# Mutating a minibinder against a MobA/VirD2-like nuclease domain

The target was the MobA/VirD2-like nuclease domain-containing protein from Dictyobacter.

Target sequence: MIAKGTGFVKGKKQVAGKKLAYHLKYLQYRPRGSEETREQRFFFNAAEDHVDRKMIQEEIMAHTSRAVSYHRFVLSPSQEEPILDWMEWTRAVMRDLEHYKGQALHWYAIHHTNTDDPHIHIVLAGSGEDRQTGQPGPVKMLTKDKSPNGHDDWEFLRARGREHSEYEHYQYLQETLKELDREDMLPQQLHRSLTVQQHEQNSIHKGLER

Starting binder: MKILFRILSIVIAKLLGKSKEEAERLEKEFEKNPDDEEKLLEELLKVYSERELVEIVLEFMEKRFEEREKR

Here is the predicted structure of the unmutated complex.
């Protein structure tokens, strides 16, 4: 599991806003994909499956801090961590980050599948709201060296990403077991029986109209 | 490769040994070829049904999750 900061932006809102707009556009319309079409790329967040990038710019710039306007980073599972539902996996990882920091976070993500190493790009606002008080505060992404308690946000994200991949695999295997049980009961024979019954009802109605 | 078999291979390799060492030992016993997770799964499917492997793996994953929560 790779979790890596690709930069954070400081400075005046107008300058940071222009950098963000360019970055979001680049992420959405990156030209040199393999066979994936660019029209299938869209941003998502904790609740919405499709977020307009101008809305993202507005929301991120409304949630800056003096230390950081916004963060950029990537989440890249390894070949040993196949992800089945990238959007829900990302949401689970970011929910754990919110819980750890005690903050509501304003983040937006886009999935890139046009490389040999599929990954999630994330833009995270520089401020979030304390979950208990609702007060705004800075959102920091710290390495072990910079953390007063030895916490590393990137190692945290790597660990959470691995655990949610395992949980996703567990749920998949549980569903697979249920499917194997249904096949033992010959569900296709039942389905065909219901289809024949529905056809016979339709024929009766047509016969009455003669 | 079926996604089911990819998941089974990865989880089995993690659970059978604390590391790659146990997985490598099993490969030497069943295959003299390299550490191909698909080949390990193929050998296990000669002994266990698909259903039995899924049940075994689920049981191990549940124990692993319980141990993690106790920490």
């Amino acid at each position: 599991m790779i979790a890596k900061g690709t930069g954070f932006v400081k400075g005046k809102k107008q300058v940071a806003g222009k950098k963000l707009a360019y970055h979001l556009k680049y992420l959405q319309y990156r030209p040199r994909g393999s066979e994936e079409t660019r029209e299938q790329r869209f941003f998502f967040n904790a609740a919405e499956d499709h977020v307009d990038r101008k809305m993202i710019q507005e929301e991120i710039m409304a949630h800056t801090s003096r230390a950081v306007s916004y963060h950029r980073f990537v989440l890249s599972p390894s070949q040993e961590e196949p992800i089945l539902d990238w959007m829900e996996w990302t949401r689970a990882v970011m929910r754990d980050l919110e819980h750890y920091k005690g903050q509501a976070l304003h983040w937006y993500a886009i999935h890139h599948t046009n490389t040999d190493d599929p990954h999630i790009h994330i833009v995270l606002a520089g401020s979030g709201e304390d979950r208990q008080t609702g007060q705004p505060g800075p959102v920091k992404m710290l390495t072990k060296d910079k953390s007063p308690n030895g916490h590393d946000d990137w190692e945290f994200l790597r660990a959470r990403g691995r655990e949610h991949s395992e949980y996703e695999h567990y749920q998949y295997l549980q569903e697979t077991l249920k499917e194997l049980d249904r096949e033992d009961m010959l569900p296709q024979q039942l389905h065909r029986s219901l289809t024949v019954q529905q056809h016979e009802q339709n024929s009766i109605h047509k016969g009455l109209e003669r | 490769m079926k996604i089911l078999f990819r998941i089974l291979s990865i989880v089995i390799a993690k659970l059978l040994g604390k590391s790659k060492e146990e997985a490598e030992r099993l490969e030497k016993e069943f295959e003299k070829n390299p550490d191909d997770e698909e080949k390990l799964l193929e050998e296990l499917l000669k002994v266990y049904s698909e259903r039995e492997l899924v049940e075994i793996v689920l049981e191990f994953m549940e124990k692993r999750f319980e141990e993690r929560e106790k920490r």

Every structure and binding outcome below was computed, not measured.

## Round 1: L4→E + F65→Y

Mutating the binder with L4→E + F65→Y greatly reduced predicted binding. In the starting design, the first incumbent, L4 in helix 1 lay against target Y172 and T176, and F65 in helix 4 against target E166, Y167 and Y170. Both mutations made nonpolar contact residues more polar, but no reliable complex emerged to show which mattered.

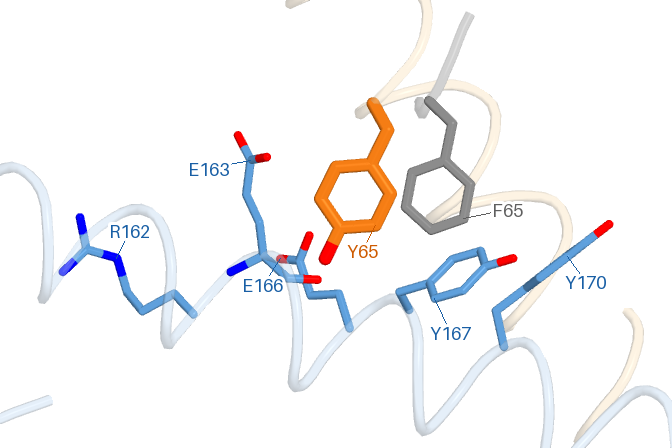
F65→Y overlaid on the earlier pose near target E166, Y167 and Y170, with the old side chain gray, the new one orange and target residues blue. Here and below, any dashes link polar atoms that lie close in one sampled model; a bond that most other predictions lack is treated as absent in the text.

## Round 2: I10→R + E62→I

With I10→R + E62→I, the design ranked worse. In helix 1, arginine hydrogen-bonded to the target's E80 backbone but gave up isoleucine's contact with P82. In helix 4, I62 still touched target Y170 but could not keep glutamate's hydrogen bond to it. Either loss may have contributed.

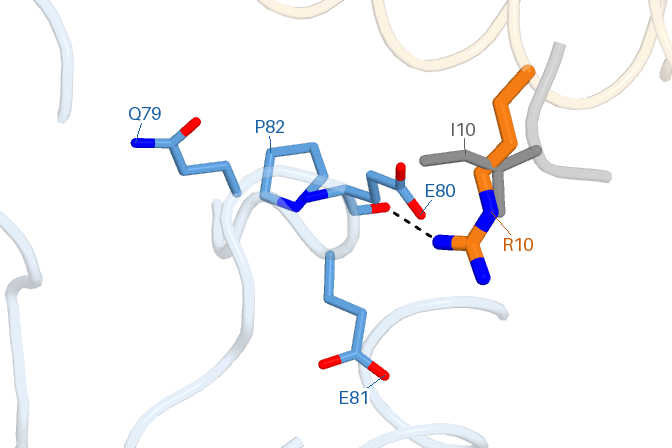
I10→R beside target Q79, E80, E81 and P82.

## Round 3: R6→N + L58→I

The calculation disfavored R6→N + L58→I. R6 in helix 1 had hydrogen-bonded to the target's Q79 backbone, whereas the shorter asparagine only grazed E80. In helix 4, I58 kept target L173, Q174 and L177 but lost Y170. The binder also moved, taking its I3 and L4 off target Y172.

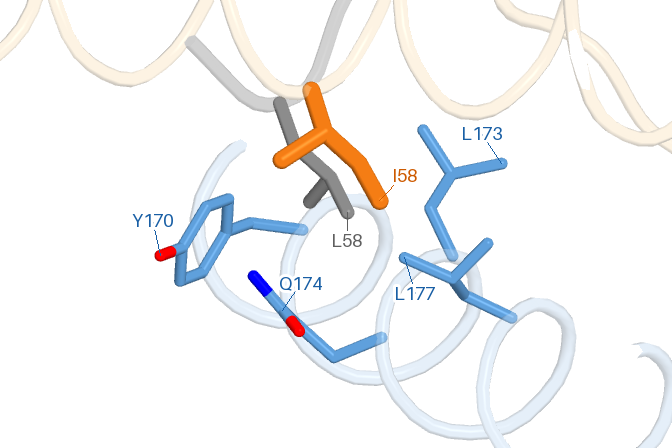
L58→I among target Y170, L173, Q174 and L177.

## Round 4: L8→E + R51→P

Predicted affinity was lower for L8→E + R51→P. Binder L8 had rested on target L173; in the shifted complex, its replacement sat near the likewise negative E166. Proline, which tends to disrupt helices, touched target L180 but lost R51's contact with L177 and salt bridge to D181. Both changes plausibly hurt.

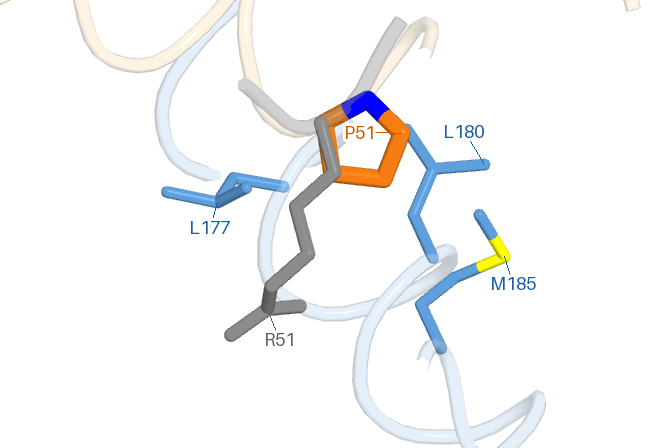
R51→P near target L177, L180 and M185, with the old binder overlaid on the new pose.

## Round 5: E55→D + F65→N

E55→D + F65→N underperformed badly in silico. Both mutations shortened helix 4 side chains that had touched the target, E55 at L177 and F65 at E166, Y167 and Y170. Losing the aromatic ring was a plausible cause, but the pose was too uncertain to interpret.

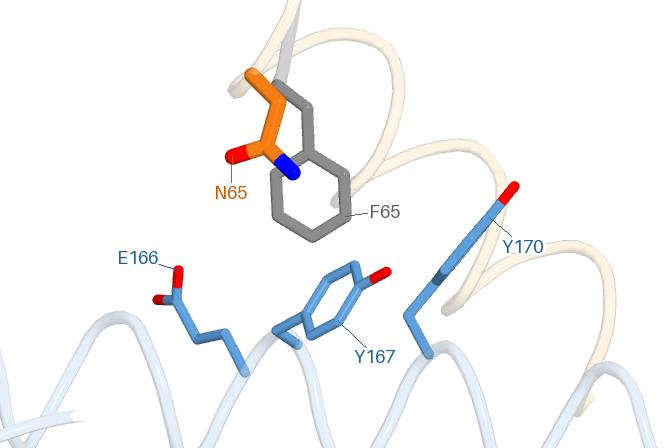
F65→N overlaid on the earlier pose beside target E166, Y167 and Y170.

## Round 6: E31→R + V54→I

E31→R + V54→I improved predicted binding, and the variant became the incumbent. Position 31 in helix 2 made no lasting target contact before or after. In helix 4, isoleucine kept valine's contacts with target L173 and L177 and added T176 as the pose adjusted. Its extra carbon may have filled this largely nonpolar patch better, although neither mutation was tested alone.

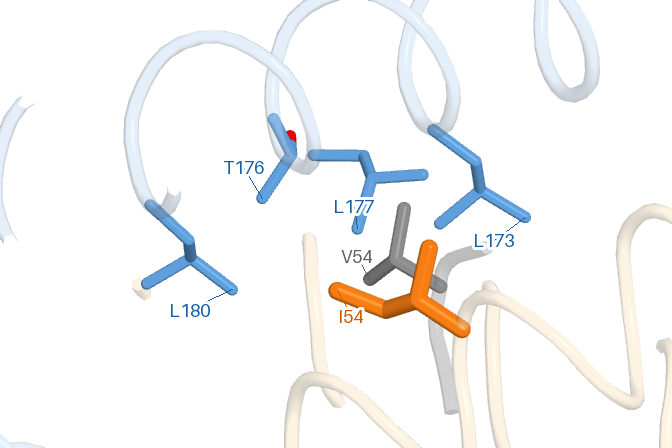
V54→I against target L173, T176, L177 and L180, with the old binder overlaid on the new pose.

## Round 7: I7→S + E42→Y

The pair I7→S + E42→Y ranked worse than the new incumbent. Binder I7 had nestled among target L84, H169, Y172 and L173; the small, polar serine held none of them, and the binder shifted. Position 42 in helix 3 stayed clear of the target, making the lost hydrophobic packing the likelier cause.

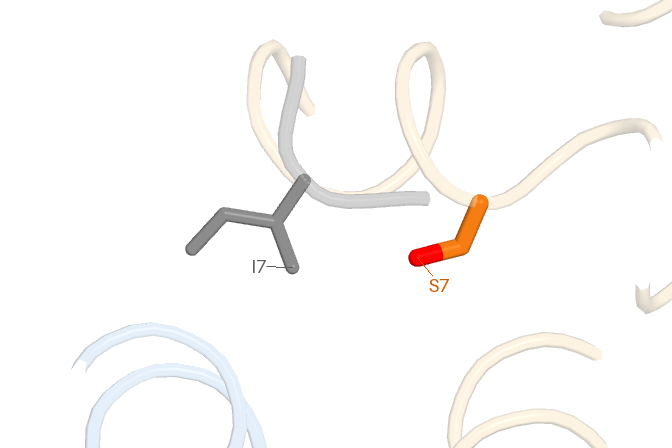
I7→S with the old binder overlaid on the new pose and no target residue near enough to draw.

## Round 8: L4→E + E50→D

Predicted affinity was far lower after L4→E + E50→D. Binder E4 lay against target P82 and H169 instead of Y172 and T176, and binder I7 slipped off H169 and Y172. Shortening E50 in helix 4 removed only a glancing contact with target L180. Together with round 1, this suggested that a charge suited position 4 poorly.

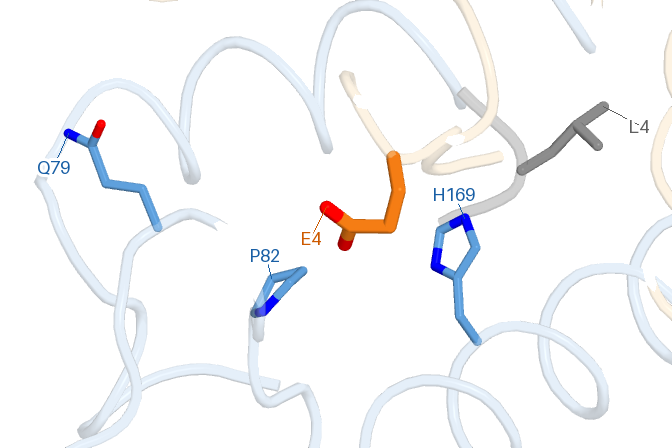
L4→E near target Q79, P82 and H169, with the old binder overlaid on the new pose.

## Round 9: L4→W + F65→W

The calculation strongly disfavored L4→W + F65→W. Binder W65 retained phenylalanine's partners, but W4 left target Y172 and T176 for H169, where it made a backbone hydrogen bond. The binder moved, and its I7 lost target Y172. Hydrophobicity alone was apparently insufficient, and one or both rings may have been too bulky.

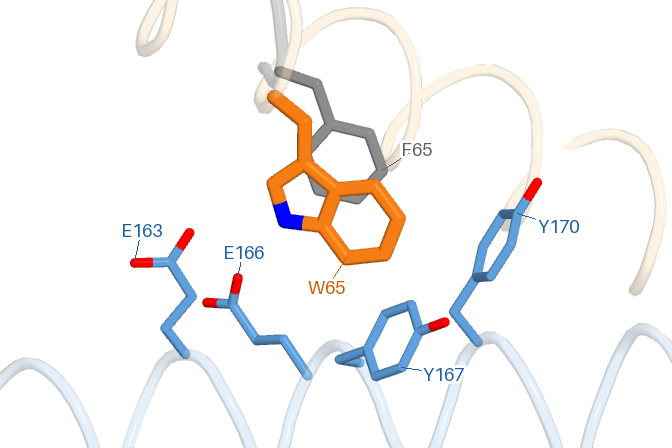
F65→W beside target E163, E166, Y167 and Y170, with the old binder overlaid on the new pose.

## Round 10: E38→H + L58→W

E38→H + L58→W ranked far worse. Position 38 in helix 3 never engaged the target steadily. Binder W58 added target L177 to leucine's partners in the incumbent, Y170, L173 and Q174, but the pose changed and binder E62 lost its hydrogen bond to Y170. The large ring probably displaced the helix.

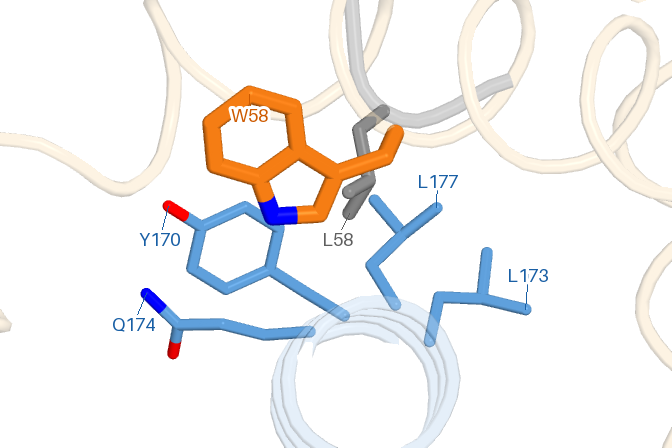
L58→W among target Y170, L173, Q174 and L177.

## Round 11: L15→M + R51→K

L15→M + R51→K outperformed the incumbent in silico, and both mutations were carried forward. Neither residue at position 15 in helix 1 held a target contact. Binder R51 had by now bridged to target D181 and D184; lysine preserved those salt bridges while leaning on L177 instead of L180. This modest rearrangement did not clearly explain the gain.

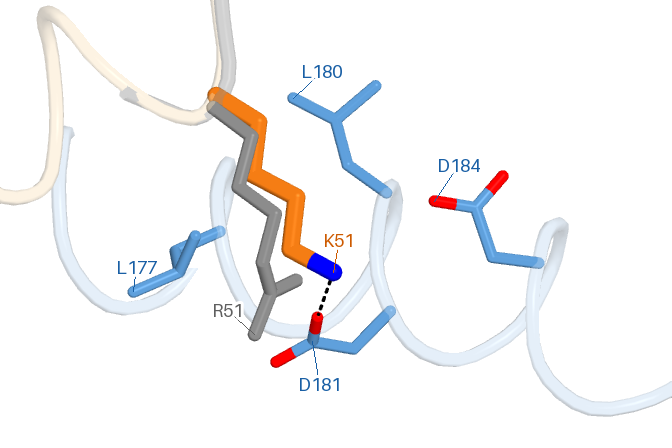
R51→K beside target L177, L180, D181 and D184.

## Round 12: E27→Y + E50→L

Predicted binding was essentially unchanged by E27→Y + E50→L, so the incumbent stayed. In helix 2, tyrosine removed a like-charge pairing with target E80 but made no steady contact itself. Binder L50 gained packing on target L180. These seemingly helpful changes brought no net benefit.

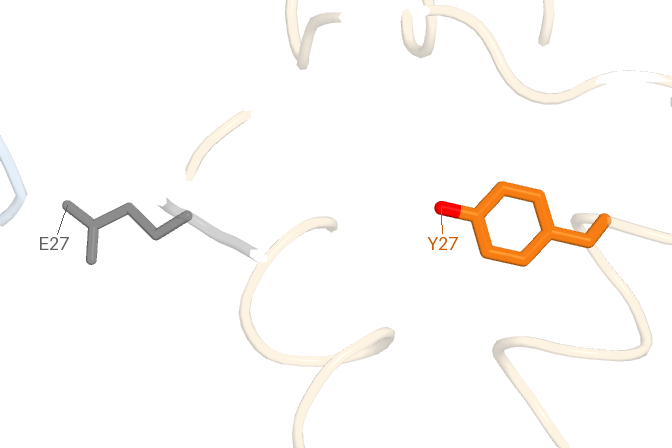
E27→Y with the old binder overlaid on the new pose and no target residue within drawing range.

## Round 13: R6→I + E55→K

Introducing R6→I + E55→K sharply reduced predicted binding. Binder R6 had hydrogen-bonded to the backbone and side chain of target Q79 and lain against P82; isoleucine did neither. The pose shifted, and binder I3 and I7 lost target Y172. Binder K55 touched target L177, as glutamate had.

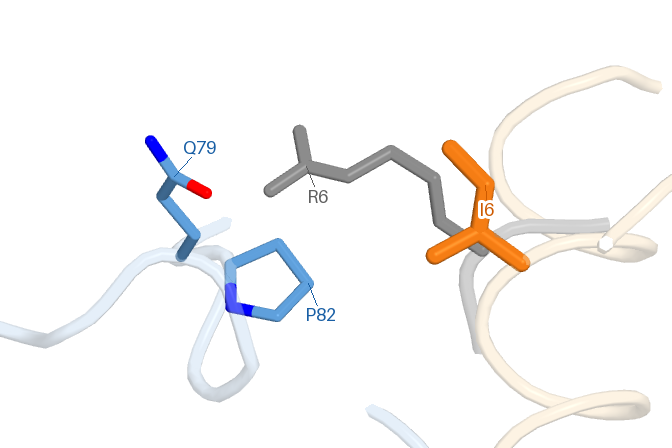
R6→I near target Q79 and P82.

## Round 14: E55→K + L58→I

E55→K + L58→I ranked about level with the incumbent and was not kept. Binder K55 again rested on target L177, while I58 traded Y170 for L177. Both mutations thus seemed tolerable, pointing to the loss of R6 as the likelier problem in rounds 3 and 13.

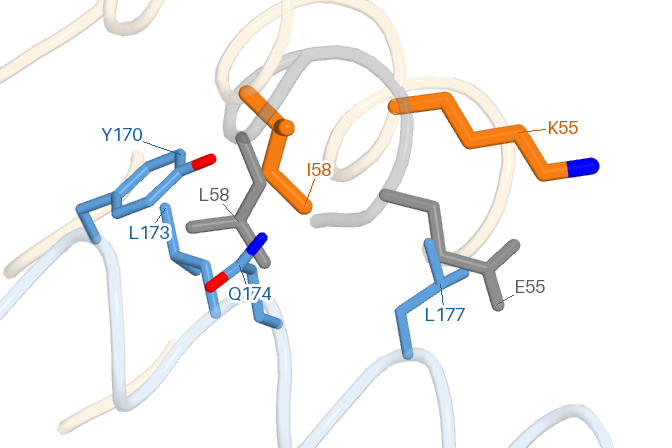
L58→I and E55→K near target Y170, L173, Q174 and L177, with the old binder overlaid on the new pose.

## Round 15: E27→Y + R64→Y

With E27→Y + R64→Y, predicted affinity was much the same, and the incumbent stood. Binder Y27 again lost contact with target E80. In helix 4, Y64 replaced arginine's salt bridge to target E166 with a hydrogen bond and packing, suggesting that this position did not require a charge.

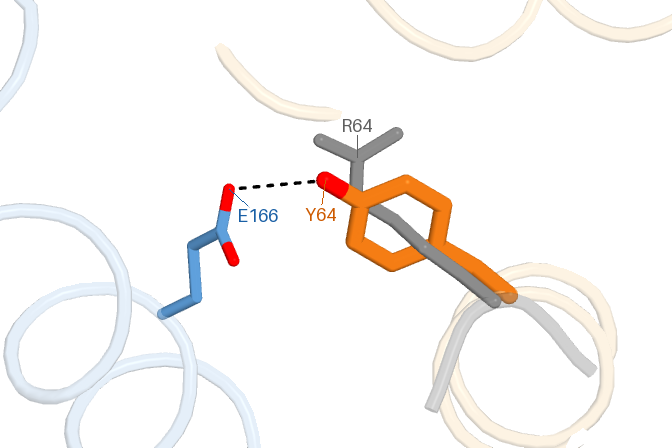
R64→Y beside target E166.

## Round 16: R6→V + K51→H

R6→V + K51→H underperformed in silico. Binder V6 merely brushed target P82, leaving no hydrogen bond to Q79. Binder H51 touched target L177 and L180 and hydrogen-bonded to D181, but the salt bridges to D181 and D184 disappeared. Either loss could have explained the decline.

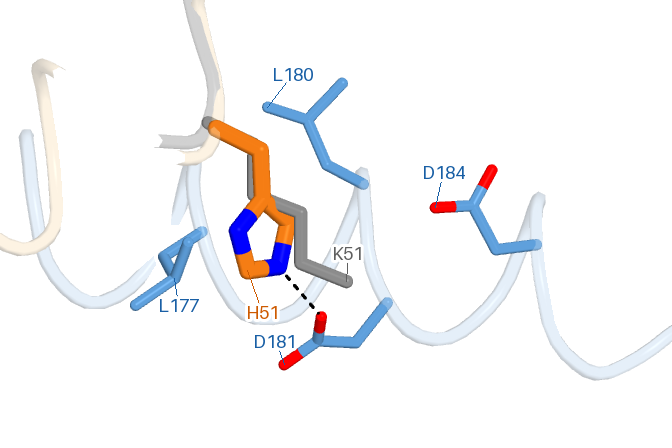
K51→H among target L177, L180, D181 and D184.

## What the target wants from a binder

The best design came from round 11 and carried L15→M + E31→R + R51→K + V54→I. It had a confidently predicted interface and ranked far better than the start.

Final binder: MKILFRILSIVIAKMLGKSKEEAERLEKEFRKNPDDEEKLLEELLKVYSEKELIEIVLEFMEKRFEEREKR

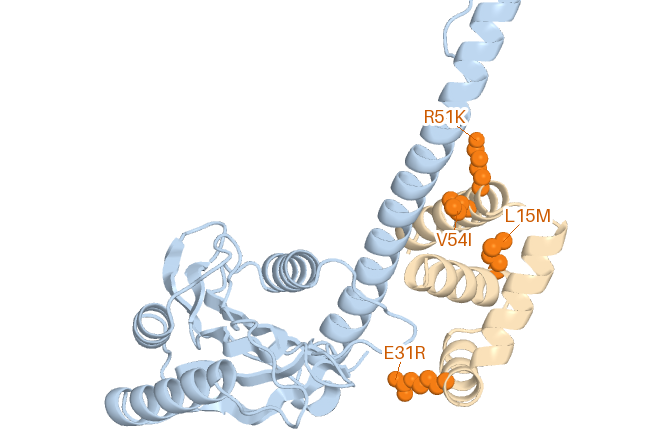
The final complex, with the target pale blue, the binder pale orange and side chains differing from the start as orange spheres.

The predictions favored a core of medium-sized hydrophobic side chains. Binder I3, L4, I7 and L8 covered target L84, H169, Y172, L173 and T176, while I54, L58 and M61 lined the target helix from H169 to L177. Every variant that replaced binder F65, which lay on target Y167 and Y170, fared far worse, though each also carried another mutation.

Around this core, the calculation favored long polar side chains: binder R6 reaching target Q79, E62 hydrogen-bonding to Y170, and K51 pairing with D181 and D184. Binder K14, R64, R68 and R71 met the acidic target residues E163 and E166, although tyrosine was tolerated at binder position 64.

With the caution that all mutations came in pairs, the predictions argued against charged or small polar residues at binder positions 4, 7 and 8, tryptophan at 4 or 58, proline or histidine at 51, and shorter replacements for R6.